The target was cyanophycinase from the Bacteroidota/Chlorobiota group.

Target sequence: MNPSFRFLPLLLLSLLLAAPATAQDDRPTDSQVLFIISEVRPGTKNVGLIWGGDVADRDARMKSLARIAANLGMTLYLAEINTLTDLAEQYRRLTRQHGVEVLWVVDPGKTLDTPQGQRFLIESATKSRVPLVAPAATWVRAGAPLTVQKRDGSIQLAVNEAAAQATSLTIPEKYSATAEVLASN

Starting minibinder sequence: MRRIRRSGIYKYGNATIEYYSYRWVDEEPPKRRRVYPYYDDDDPNFSTEYTEEPPDEDEDEEEERIAKVPDEKVTPEQLEKLRRYVDEDD

Co-folded model of the target and the binder:
Amino acid sequence: MNPSFRFLPLLLLSLLLAAPATAQDDRPTDSQVLFIISEVRPGTKNVGLIWGGDVADRDARMKSLARIAANLGMTLYLAEINTLTDLAEQYRRLTRQHGVEVLWVVDPGKTLDTPQGQRFLIESATKSRVPLVAPAATWVRAGAPLTVQKRDGSIQLAVNEAAAQATSLTIPEKYSATAEVLASN
Amino acid sequence: MRRIRRSGIYKYGNATIEYYSYRWVDEEPPKRRRVYPYYDDDDPNFSTEYTEEPPDEDEDEEEERIAKVPDEKVTPEQLEKLRRYVDEDD
């Protein structure tokens, strides 16, 4: 028996016990979401990331995202959105200048977690035929094609099938078998 | 009040992240483009370059007025104007 192996599990458990509150257990990691994007739209190279307001620990998160993008062969374009006017200009930059193939609302913040911000993004992405990965199931009920969520420690998609079809998403069987299927309100 | 454009590039090997952030500030904005390179000594595959740009001199009062409207008070007419801006070819 390798004593360092037994010591390593105890250290990992201790780190898990020191982890912050339960909200982390209910959210997918950035790696999980970006990998799912590569599976629901194979061949995706350009992904637009949308952030409502300032993101804590931004440089550390960008470093992590850069490693994930390297592993997936993706280029990421991030927009930090402080007003609805910024959203419109940033949306145009992402979709027109960079030709992003998928949009992901990483964190809607106060600016985008509003009826107006939600409606703008969902309607604009639908018109542009760009799949929108939403931050929560409430967006999917409002017309976004999908969100990635955790249920009982497992990754689950919540899917609006009409919206997914309208933006040419293909949901692999391994996700569709357990997906929460939502209809628009 | 002036709008500052911030942009950056984060690199890991051949992968990149480009980011943009616009903010309205009361402080004196930069007078010219500033570039702030950074290299992580602990991870030689990671680097970043951060750029701040001065406000666009062509920004007009309508853009400033719209930007000051609280997000929760944006009207349907203002949303349609923003959507038309998204749809413009120029």
């Amino acid at each position: 028996m390798n004593p360092s192996f037994r010591f390593l599990p105890l250290l990992l458990l201790s780190l898990l016990l020191a982890a912050p509150a339960t909200a982390q257990d209910d959210r997918p990691t950035d790696s999980q979401v970006l990998f799912i994007i590569s599976e629901v739209r194979p061949g995706t190279k350009n992904v637009g990331l949308i952030w409502g307001g300032d993101v804590a620990d931004r440089d550390a998160r960008m470093k992590s995202l850069a490693r994930i993008a390297a592993n997936l062969g993706m280029t990421l374009y991030l927009a930090e959105i402080n007003t609805l006017t910024d959203l419109a200009e940033q949306y145009r930059r992402l979709t027109r200048q960079h030709g992003v193939e998928v949009l992901w609302v990483v964190d809607p913040g106060k600016t985008l977690d509003t009826p107006q911000g939600q409606r703008f993004l969902i309607e604009s992405a639908t018109k542009s035929r760009v799949p929108l990965v939403a931050p929560a199931a409430t967006w999917v009920r409002a017309g976004a094609p999908l969100t990635v969520q955790k249920r009982d420690g497992s990754i689950q998609l919540a899917v609006n099938e009409a919206a997914a079809q309208a933006t040419s998403l293909t949901i692999p069987e391994k996700y569709s078998a357990t997906a929460e299927v939502l209809a628009s309100n | 009040m002036r709008r500052i454009r911030r942009s950056g590039i984060y690199k890991y090997g051949n992968a990149t992240i480009e980011y943009y952030s616009y903010r309205w500030v009361d402080e004196e904005p930069p007078k010219r483009r500033r570039v702030y390179p950074y290299y992580d000594d602990d991870d030689p595959n990671f680097s970043t370059e951060y750029t701040e740009e001065p406000p666009d001199e062509d920004e007009d009062e309508e853009e400033e007025r719209i930007a000051k409207v609280p997000d929760e008070k944006v009207t349907p007419e203002q949303l349609e104007k923003l959507r038309r801006y998204v749809d413009e070819d120029d």

All structures and effects on binding were computed, not measured, and reflect how a structure prediction model judged the interface.

## Mutant 1: Y10→I

Y10, in the binder's first strand, hydrogen-bonded to target D59 and lay against target M62. Checked in silico, Y10→I looked like a wash, and the starting design remained the parent sequence. Isoleucine kept the methionine contact but lost the hydrogen bond, suggesting that this bond was dispensable.

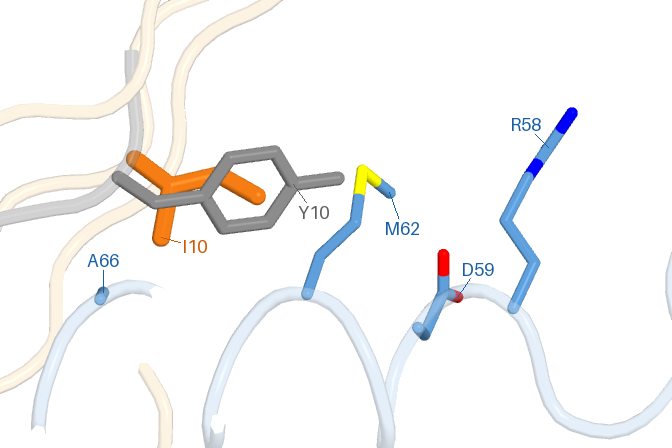
Y10→I near target R58, D59, M62 and A66, with the old side chain gray, the new one orange and target residues blue. Dashes in these pictures mark polar contacts in a single prediction; the text goes by what most predictions agree on, which may be fewer bonds.

## Mutant 2: E88→S

E88, in the binder's tail, hydrogen-bonded through its backbone to target R92 and R96. When E88→S went into the binder, predicted affinity held. Serine retained both bonds and added another to R92, with no evident benefit.

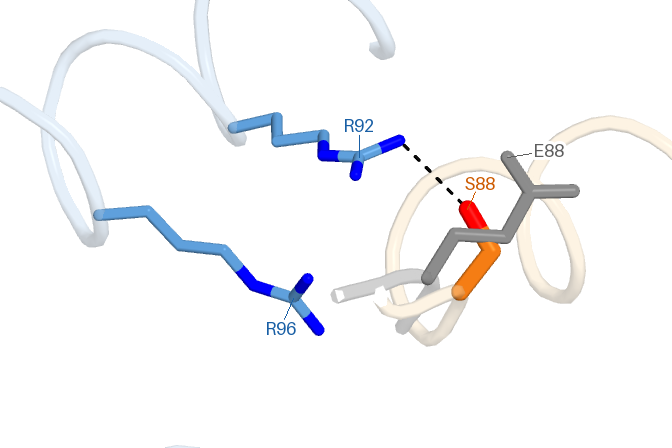
E88→S beside target R92 and R96.

## Mutant 3: R83→I

R83, in the binder's second helix, formed a salt bridge with target E123. Benchmarked against the parent sequence, R83→I ranked about equally for predicted binding. Isoleucine touched target F120, E123 and K127, while binder E80 paired with target R119, perhaps offsetting the lost bridge.

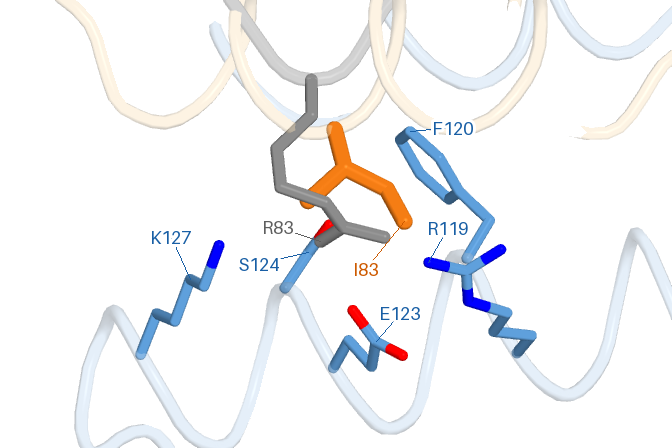
R83→I among target R119, F120, E123, S124 and K127.

## Mutant 4: D87→E

Binder D87 ended the second helix, with a salt bridge to target K127 and a backbone hydrogen bond to target R96. In silico, D87→E made little difference. Glutamate preserved the charge and both interactions, so the site apparently accommodated its extra methylene.

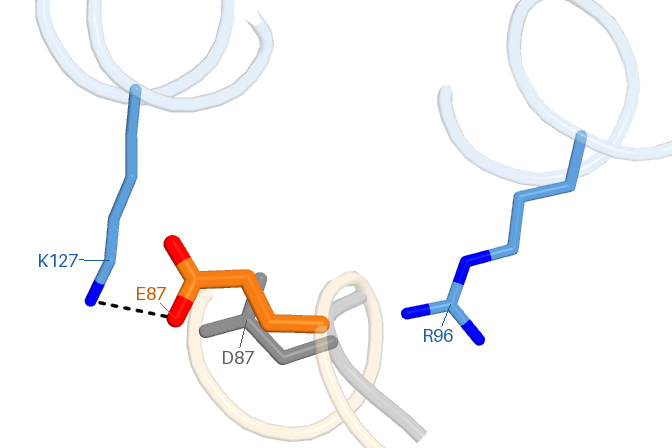
D87→E with target R96 and K127.

## Mutant 5: I17→E

I17, in the binder's second strand, sat against target M62, L65, A66 and L76. With I17→E in place, predicted affinity fell. The model could not place this mutant confidently, leaving its contacts unknown. The likely cost was burying a carboxylate in a hydrophobic patch that offered nothing to replace its bonds to water.

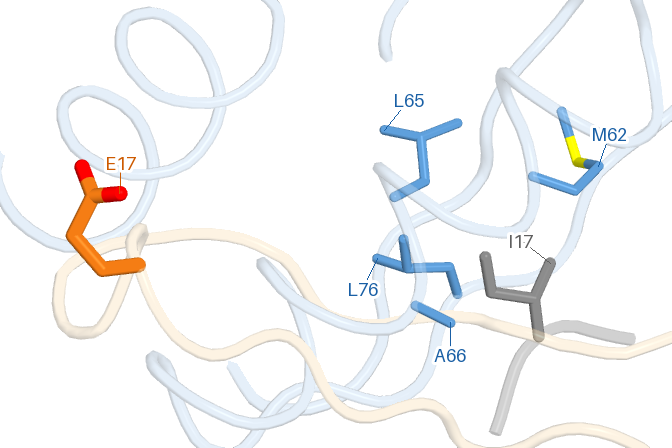
I17→E laid onto the parent sequence's pose, near target M62, L65, A66 and L76.

## Mutant 6: V74→I

V74, in the loop before the binder's second helix, touched target L84. Compared with the parent sequence, V74→I ranked about level for predicted binding. Isoleucine met the same leucine, and its added carbon found no new partner.

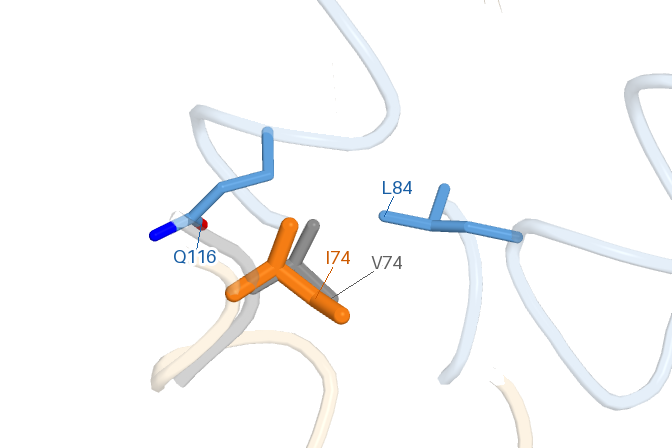
V74→I beside target L84 and Q116.

## Mutant 7: I17→V

Binder I17 still occupied the patch formed by target M62, L65, A66 and L76. Checked computationally, I17→V looked like an upgrade, and this mutant became the parent sequence. Valine touched the same residues, and binder F46 gained a contact with target R67. Together with the glutamate result, this suggested a hydrophobic site where a slightly smaller β-branched side chain fitted more comfortably.

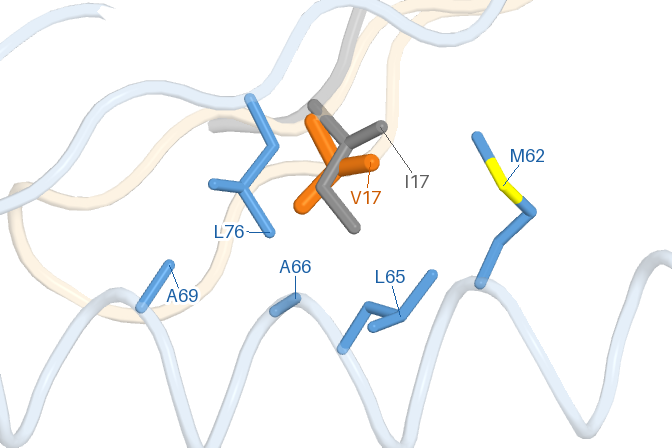
I17→V among target M62, L65, A66, A69 and L76.

## Mutant 8: D71→A

Binder loop residue D71 hydrogen-bonded to the backbone of target L84. When D71→A was introduced, predicted affinity rose sharply, and the substitution joined I17→V in the parent sequence. Alanine gave up the bond and nestled against target L84 and T111. Stripping water from aspartate may have cost more than its hydrogen bond repaid, whereas a methyl group could sit beside leucine without that penalty.

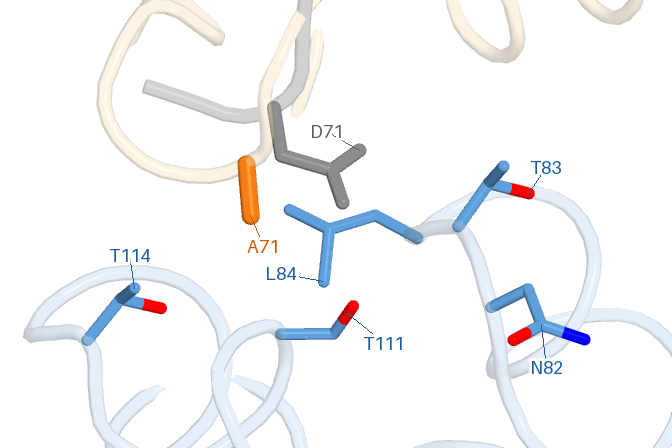
D71→A near target N82, T83, L84, T111 and T114.

## Mutant 9: E18→Y

Binder E18 paired backbone to backbone with target L76 and L78 and touched target Y77. Set against the parent sequence, E18→Y ranked about equally for modelled binding. Tyrosine kept these interactions and also reached target T75. Strand pairing uses main-chain atoms, which probably explained the tolerance for such different side chains.

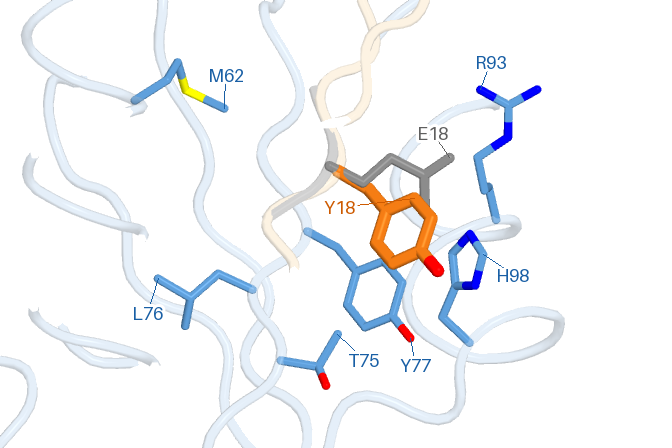
E18→Y with target T75, L76, Y77, R93 and H98.

## Mutant 10: R83→M

Binder R83 now rested against target F120 while bridging to target E123. In silico, R83→M looked neutral. Methionine touched both residues without the salt bridge, and binder E80 again paired with target R119. As with isoleucine, nonpolar contact and a neighboring charge pair seemed sufficient to replace arginine.

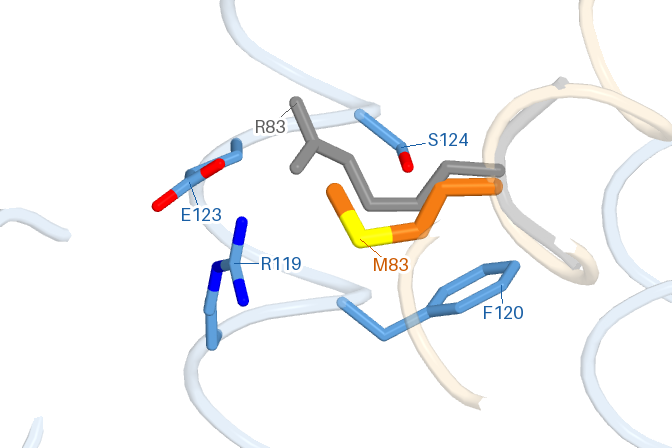
R83→M among target R119, F120, E123 and S124.

## Mutant 11: Y20→K

Binder Y20 continued the strand pairing with target L78 and E80 and contacted target Q90 and R93. With Y20→K in the binder, expected affinity held. Lysine preserved those interactions but brought a positive charge near R93. A new salt bridge from binder E18 to that arginine may have balanced the repulsion.

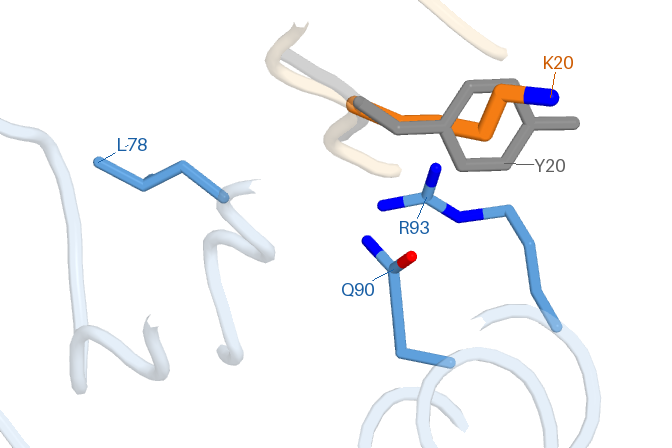
Y20→K beside target L78, Q90 and R93.

## Mutant 12: D87→Y

Binder D87 still had its salt bridge to target K127 and backbone bond to target R96. Benchmarked against the parent sequence, D87→Y came out about even for predicted binding. Tyrosine lost both, but lay along K127 and hydrogen-bonded to target S128 and the backbone of target S124, apparently a fair exchange.

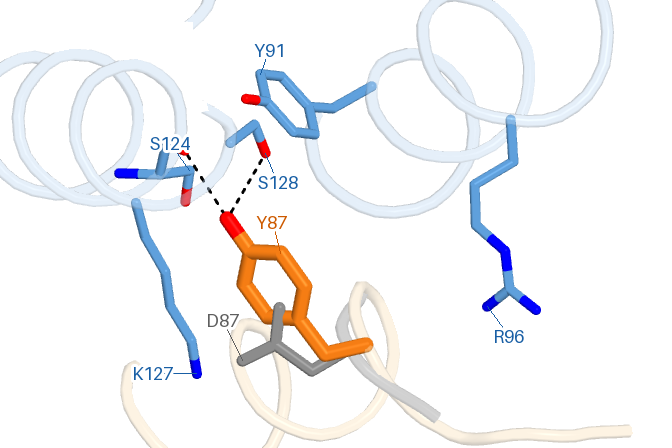
D87→Y among target Y91, R96, S124, K127 and S128.

## Mutant 13: E88→G

Binder E88 engaged target R92 and R96 through its main chain. Checked in silico, E88→G looked like a wash. Both hydrogen bonds survived removal of the side chain. Like serine earlier, glycine suggested that the backbone did the work here.

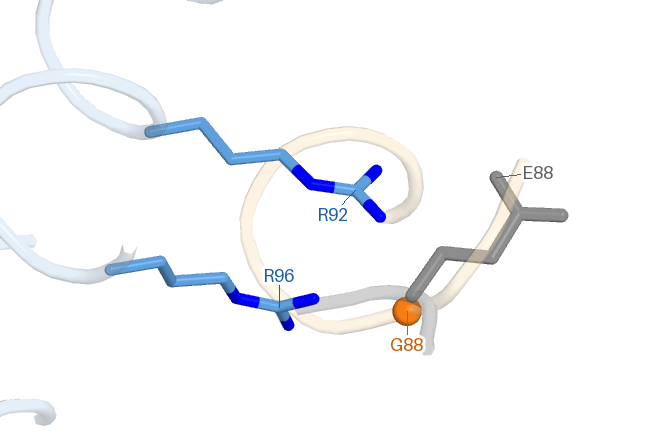
E88→G with target R92 and R96.

## Mutant 14: V74→A

Binder V74 touched target L84 and by now made a backbone hydrogen bond to target Q116. When V74→A went in, predicted affinity stayed about the same. Alanine only grazed those residues. Since neither enlarging nor trimming valine mattered, this side chain probably contributed little.

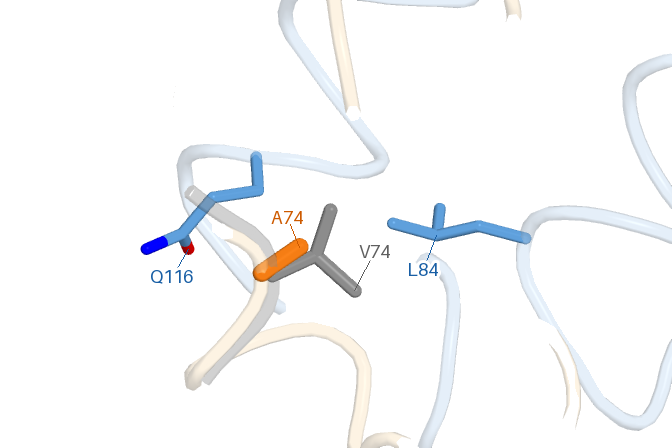
V74→A near target L84 and Q116.

## Mutant 15: D90→Y

D90, the binder's last residue, made only glancing contact with target R92 and R96. Against the parent sequence, D90→Y ranked about equally for computed binding. Tyrosine settled against both arginines, but added contact at a potentially mobile chain end may have been worth little.

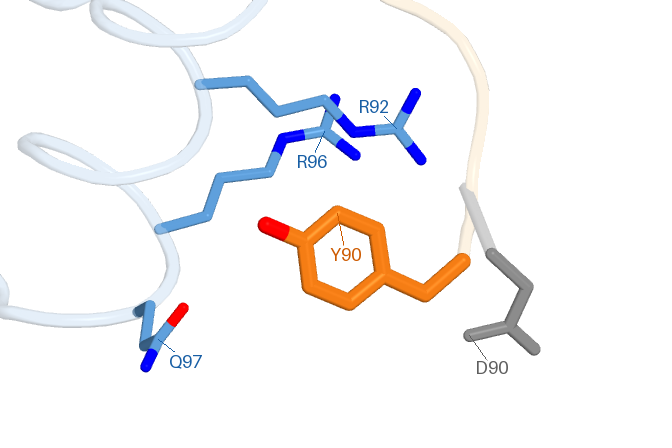
D90→Y beside target R92, R96 and Q97.

## Mutant 16: T16→L

T16, in the binder's second strand, shared a backbone hydrogen bond with target L76. Evaluated computationally, T16→L looked neither better nor worse. Leucine kept the bond and added a contact with target T75, perhaps too peripheral to matter.

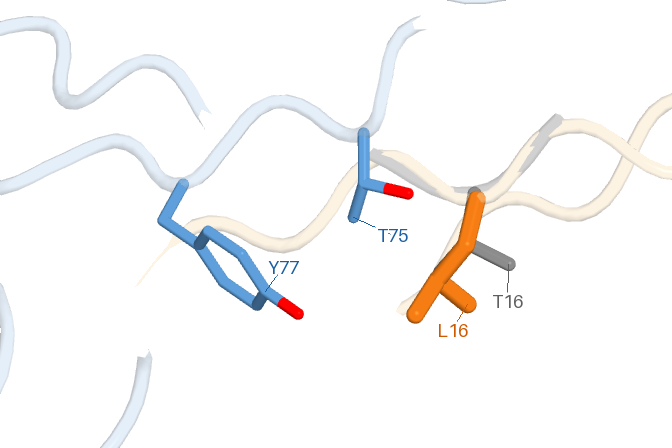
T16→L with target T75 and Y77.

## Mutant 17: E63→L

E63, in the binder's first helix, made a backbone hydrogen bond to target T85, and its carboxylate lay close to target E89. Once E63→L was in the binder, predicted affinity rose greatly, and the substitution was carried forward. Leucine kept the backbone bond and gained no contacts of its own. Relief of repulsion between the glutamates was the likeliest reason, although contacts elsewhere also shifted.

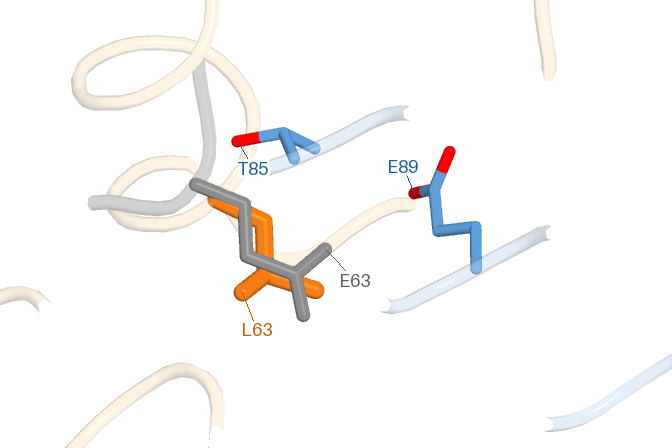
E63→L near target T85 and E89.

## Mutant 18: T16→H

Binder T16 remained paired with the backbone of target L76. Benchmarked against the new parent sequence, T16→H ranked about level for predicted binding and was not kept. Histidine touched target T75 but lost the backbone bond, suggesting that this end of the strand pairing could loosen at little cost.

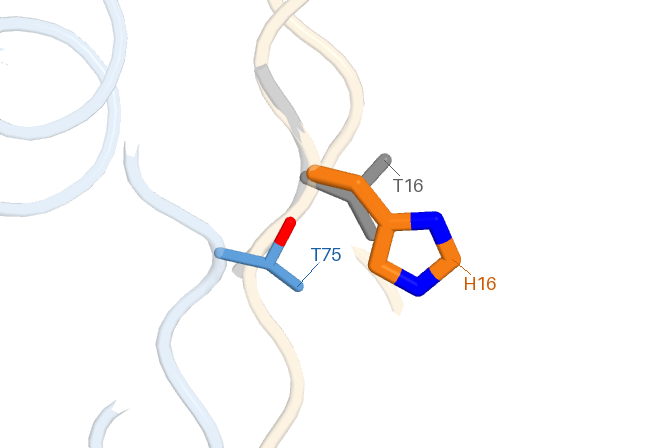
T16→H beside target T75.

## What the predictions favored

The best design overall carried I17→V/E63→L/D71→A. Its interface was confidently modelled, and its predicted binding ranked far above that of the starting design.

Final sequence: MRRIRRSGIYKYGNATVEYYSYRWVDEEPPKRRRVYPYYDDDDPNFSTEYTEEPPDEDEDEELERIAKVPAEKVTPEQLEKLRRYVDEDD

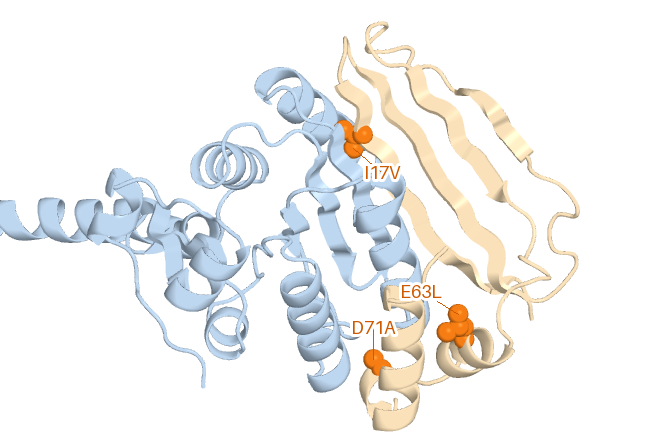
The final complex, with the target pale blue, the binder pale orange and the side chains of binder V17, L63 and A71 as orange spheres.

Two regions carried the modelled interface. Binder positions 16, 18 and 20 paired through their backbones with target L76, L78 and E80, placing binder V17 in the hydrophobic patch around target M62. On the binder's second helix, L79, L82, Y85 and V86 supplied nonpolar and aromatic surface against target L84, A88, Y91 and F120, although those binder positions were never varied.

The predictions favored a compact hydrophobic side chain at binder position 17, with valine ahead of isoleucine, a small nonpolar one at 71, and an uncharged one at 63, where only leucine was tried. Binder positions 10, 16, 18, 20, 74, 83, 87, 88 and 90 tolerated the substitutions tested, and extra contacts there brought no clear gain. What the predictions disfavored was an acidic side chain in the patch around target M62, beside target L84, or facing target E89 from binder position 63.